Q: The target is Hypoxic response protein 1 from Clostridia, with this sequence: MLARDIMTTNVITITPSARIYELTRLLAEKQISGVPVCDGDNHVVGIVGEADLLGLVNGHLVRDIMSQPVIGVDAEDPVEKVAAILHEKRIKRVPVYSNGRLVGIISRADIVAAMARENK

The starting design is a 69-residue minibinder: HSEEDDSWRVSKVLPDGSALVEMLILGKVLPIIMPSSNGELSEETKKDLRFMMRVMRRVYIKKLEEEQQ

How does it sit on the target?

A: Every structure and every verdict on binding here is a computed prediction, not a measurement. The binder's helix lays F51, M52, V55, M56, V59 and K63 across a largely helical patch that includes target T24, A28, E50, L53 and L54. A binder strand and the loop after it add contacts with target I20, Y21 and H60. Binder D16, D48 and R58 form salt bridges with target R19, R25 and E50, respectively. This design is the first template, meaning the running best against which each candidate is compared.

Q: Binder M34 rests on target Y21, and K63 on target L54. What does M34I/K63L do?

A: It is predicted to impair binding, so the template stays. No reliable bound arrangement emerges, which leaves no contacts to show which mutation is responsible.

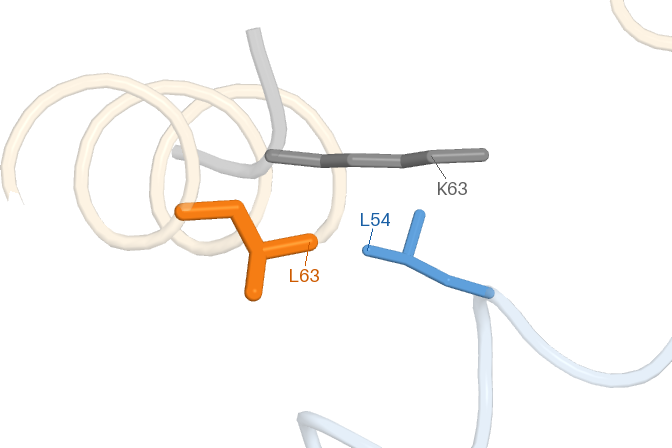
K63L is shown beside target L54, with the old side chain gray, the new one orange and target residues blue. Throughout, dashed lines are the polar contacts of just the one model drawn; the description keeps to bonds found in a majority of the models.

Q: What about I33Y, where the strand's isoleucine lies against target H60?

A: The calculation is indifferent, and the mutation is not kept. Tyrosine meets the same histidine, so its larger ring apparently adds little.

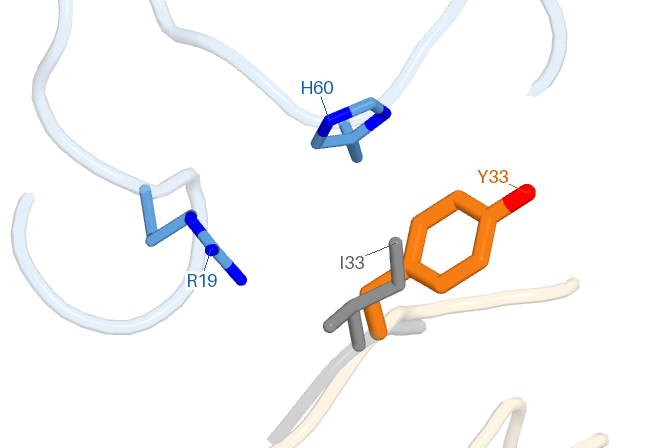
I33Y is shown with target R19 and H60.

Q: In the binder helix, F51 touches target A28 and M52 touches target T24. How does F51E/M52Y fare?

A: It is inferior by the score and cannot be placed on the target with confidence. A charge on a nonpolar contact or a bulky ring at position 52 could each be the cause.

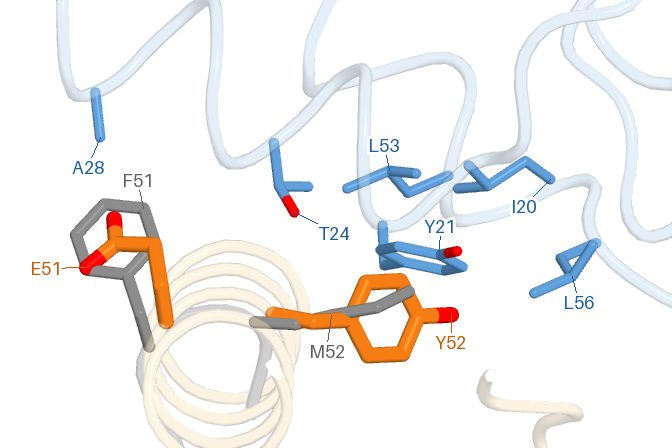
F51E/M52Y is shown among target residues including Y21, T24 and A28.

Q: Binder M56 sits against target L53 and L56. What happens with M56Y?

A: The calculation strongly favors it, and it becomes the template. Tyrosine keeps both leucine contacts and adds target L54. A broad, rigid ring probably covers this hydrophobic patch more fully than flexible methionine does.

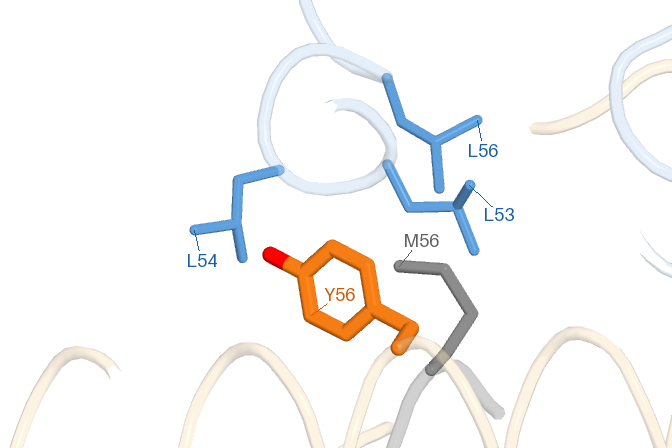
M56Y is shown with target L53, L54 and L56.

Q: L30 on the binder strand only grazes target V57, while V59 on the helix contacts target E50, A51 and L54. What of L30Y/V59A?

A: This candidate is far inferior by the score and is set aside. Y30 reaches target L54, A59 loses target A51, and the binder shifts. Binder V55 gains target T24 and A28, and K62 pairs with target E50, but F51 loses target T24 and A28, and M52 loses target I20. The lost packing may outweigh the gains.

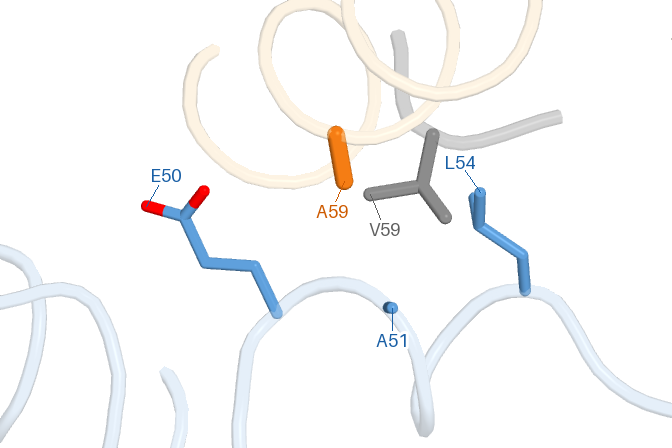
V59A is shown with target E50, A51 and L54.

Q: Binder D48 touches target Y21 and pairs with target R25, and binder R58 pairs with target E50. How does D48Y/R58Y compare?

A: It is predicted to impair binding severely, and its placement is uncertain. Neutral tyrosine can form neither salt bridge, a likely explanation, although the two losses cannot be weighed separately.

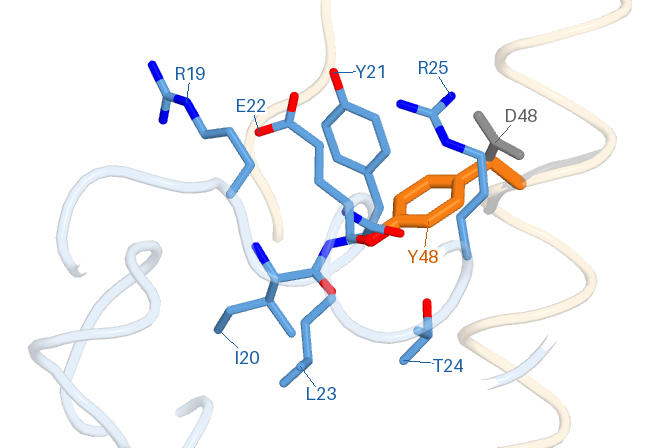
D48Y, laid onto the template's pose, is shown near target Y21 and R25.

Q: Binder I33 contacts target H60, and M52 now spans target I20, Y21 and T24. What does I33P/M52A give?

A: The pair is predicted to improve binding and is carried forward. P33 retains target H60, while A52 touches only target T24. The binder shifts, so that its I32 gains target Y21 and F51 trades target T24 for R25 and E29, while binder V55 leaves target E50 and L53. A smaller residue at 52 may let the helix settle differently, but neither mutation is tested alone.

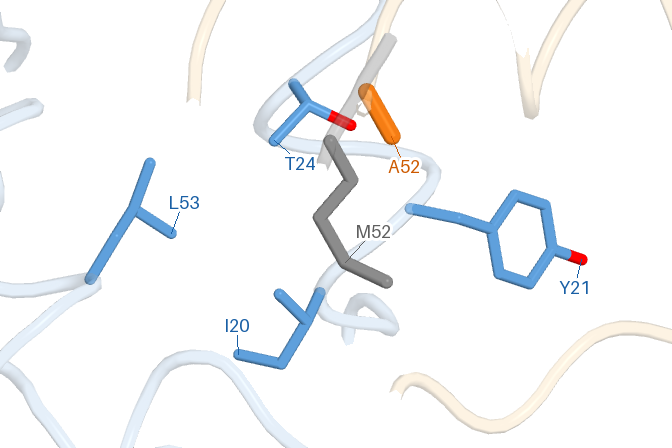
M52A is shown with target I20, Y21, T24 and L53.

Q: With that proline against target H60, what does P33V change?

A: The score is essentially level, so proline stays. Valine makes the same contact, suggesting that proline's ring is not essential here.

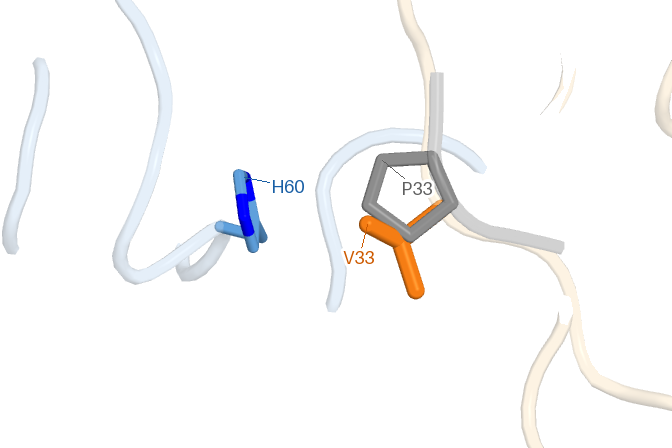
P33V is shown beside target H60.

Q: Binder I32 leans on target Y21, and F51 on target R25, A28 and E29. What about I32V/F51P?

A: It is heavily disfavored by the calculation. V32 has no lasting contact, and P51 merely brushes target A28. Binder D48 also loses its packing against target R25, and A52 and V55 lose target T24. Proline removes the aromatic surface and may distort the helix, though the shorter valine could contribute too.

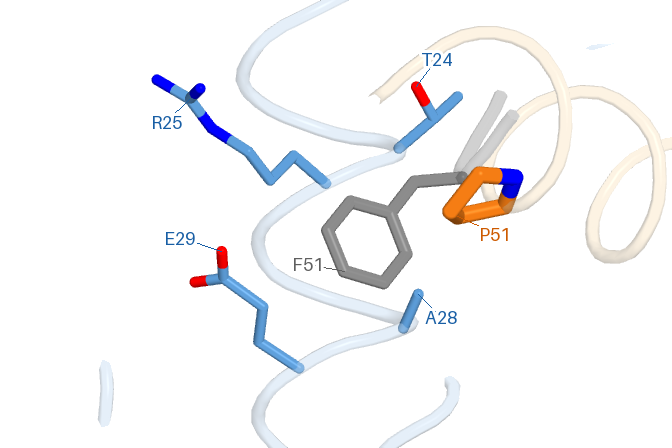
F51P is shown with target T24, R25, A28 and E29.

Q: D16, in a binder loop, lightly touches target R19, and V59 contacts target E50 and L54. How does D16E/V59L do?

A: By the score it is far inferior, with no dependable bound structure. Since D16E preserves the charge at a marginal contact, crowding by leucine is a reasonable suspicion, but only that.

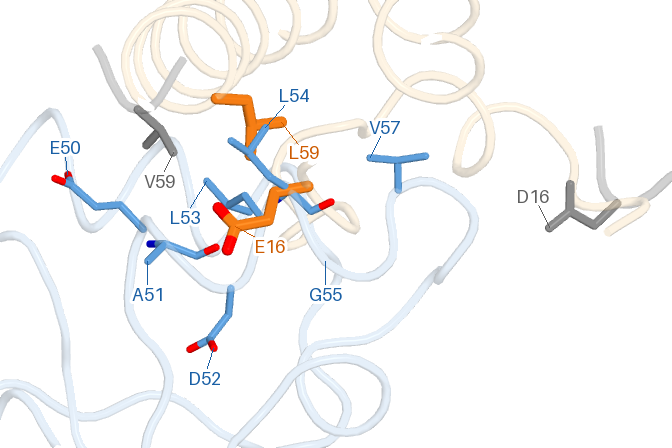
D16E/V59L, laid onto the template's pose, is shown with target residues including E50, A51 and L54.

Q: In this template, binder L30 has no stable partner, and V59 still meets target E50 and L54. What does L30Y/V59A do here?

A: Here it is favored by the calculation and becomes the template. Y30 lies against target L54, and A59 keeps both of valine's partners. Binder R58 gains a hydrogen bond to the backbone of target L27, and E66 a salt bridge with target K92. The same pair is strongly disfavored without I33P/M52A, so the shift accompanying those mutations probably lets it fit.

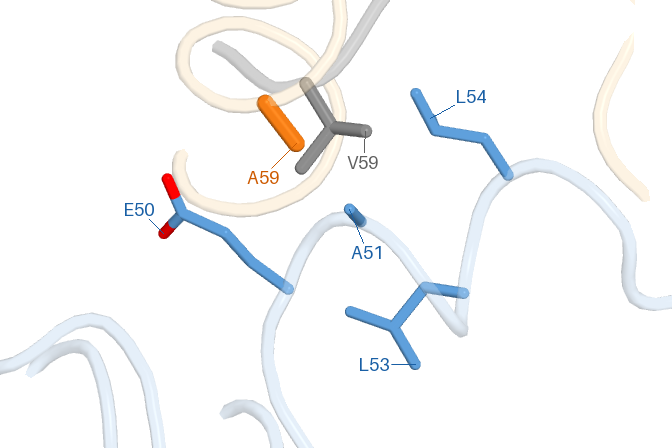
V59A is shown with target E50, A51, L53 and L54.

Q: Binder Y56 now contacts target T24 and L53, and K62 forms a salt bridge with target E50. What about Y56W/K62A?

A: Predicted binding hardly changes, and the template stands. Tryptophan keeps both contacts, adds target I20 and L56, and hydrogen bonds to the backbone of target L53. Alanine gives up the salt bridge. Gain and loss may cancel, or both may be small.

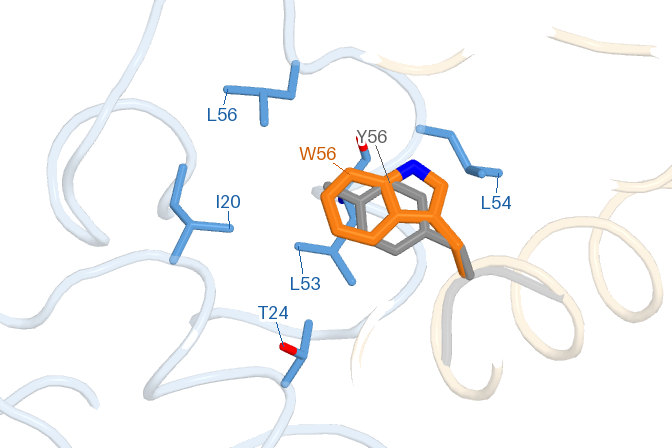
Y56W is shown with target I20, T24, L53, L54 and L56.

Q: M34V/Y56R replaces the methionine on target Y21 and the tyrosine on target T24 and L53. What is the result?

A: The calculation strongly disfavors it and finds no trustworthy placement. Arginine would bring a charge into a leucine-rich patch, which is probably costly, but the shorter side chain at 34 may share the blame.

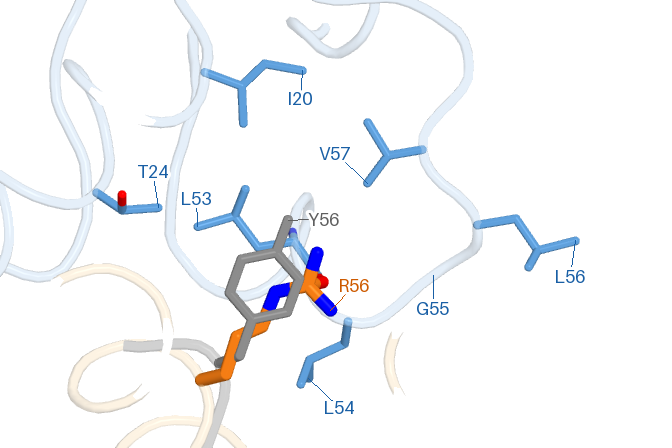
Y56R is shown among target residues including T24, L53 and L56.

Q: Binder K12, on the first strand, makes no consistent target contact, and P33 touches target H60. How does K12R/P33I rank?

A: About even with the template, which is retained. R12 finds no steady partner either, and I33 keeps target H60. Binder I32 loses target I20, and R58 its hydrogen bond to target L27, with little apparent net cost.

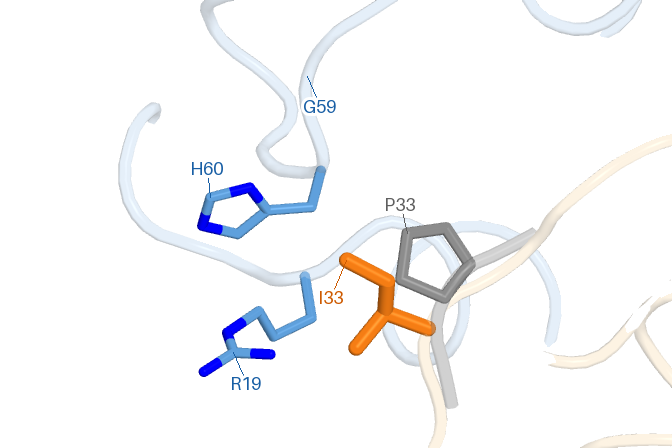
P33I is shown with target R19, G59 and H60.

Q: Y56F removes the hydroxyl from the ring lying on target T24 and L53. Does that matter?

A: It is neutral by the score, and tyrosine stays. Phenylalanine keeps both contacts, which suggests that the ring does the work.

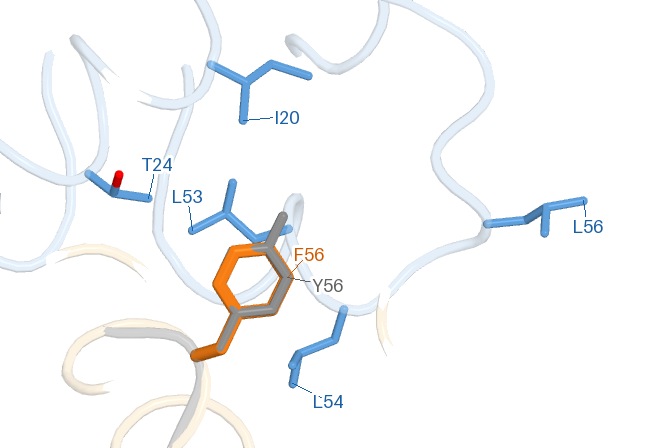
Y56F is shown among target residues including T24 and L53.

Q: Binder R58 packs and pairs with target E50 and hydrogen bonds to the backbone of target L27 and I32. Binder Y60 just skims target L54. What does R58W/Y60W do?

A: It is predicted to impair binding and is dropped. W60 does settle against target L54, but W58 only grazes target I32 and S33. Losing arginine's salt bridge and hydrogen bonds probably costs more than the added packing returns.

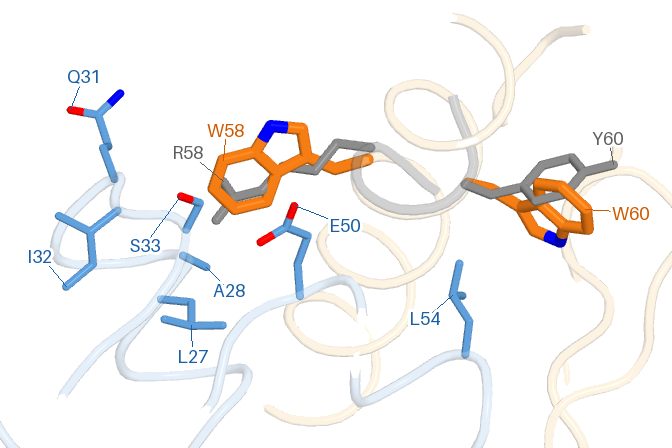
R58W/Y60W is shown with target residues including L27, I32, E50 and L54.

Q: Binder A59 sits against target E50 and L54. How about A59I?

A: The calculation disfavors it. Isoleucine adds target L53, and binder Y56 gains a hydrogen bond to that residue's backbone. However, Y56 loses target T24, R58 its bond to target L27, and K63 its contact with target L54. The extra bulk seems to displace its neighbors.

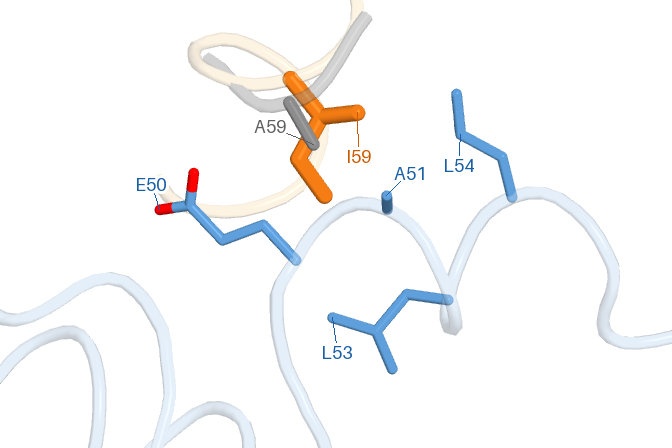
A59I is shown with target E50, A51, L53 and L54.

Q: Which candidate ranks highest overall?

A: The one carrying L30Y/I33P/M52A/M56Y/V59A. It is far superior to the start by the score, and its interface is predicted with confidence.

Its sequence is: HSEEDDSWRVSKVLPDGSALVEMLILGKVYPIPMPSSNGELSEETKKDLRFAMRVYRRAYIKKLEEEQQ

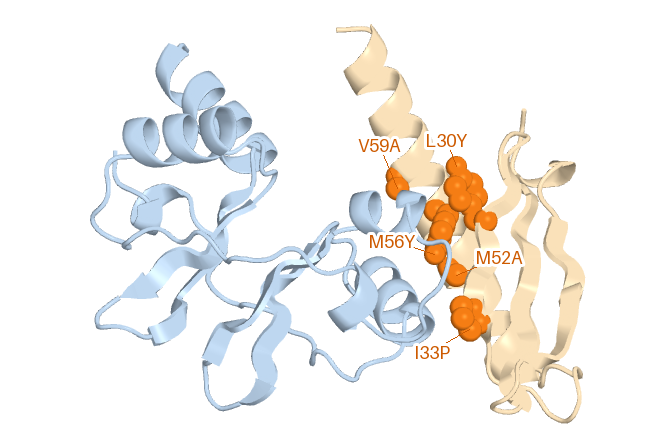
The whole final complex is shown with the target pale blue, the binder pale orange and side chains that differ from the start as orange spheres.

Q: What does this target want from a binder?

A: The predictions favor an aromatic ring at binder position 56, against target T24 and L53. Tyrosine gives the only large gain traceable to one mutation, and phenylalanine serves about as well. Around it, binder I32 and M34 cover target Y21, F51 and V55 cover the region of target A28, and Y30 meets target L54. Small residues at binder 52 and 59 are favored in combination with other mutations, and L30Y/V59A helps only with I33P/M52A in place. Position 33 accepts several side chains against target H60.

The predictions also favor keeping complementary charges, with binder D48 facing target R25 and binder R58 facing target E50. They argue against replacing those with aromatics, putting charge at 51 or 56, or placing proline at 51 in the helix, although each of these warnings rests on paired mutations. The most direct warning concerns bulk at 59, where isoleucine alone is disfavored relative to alanine.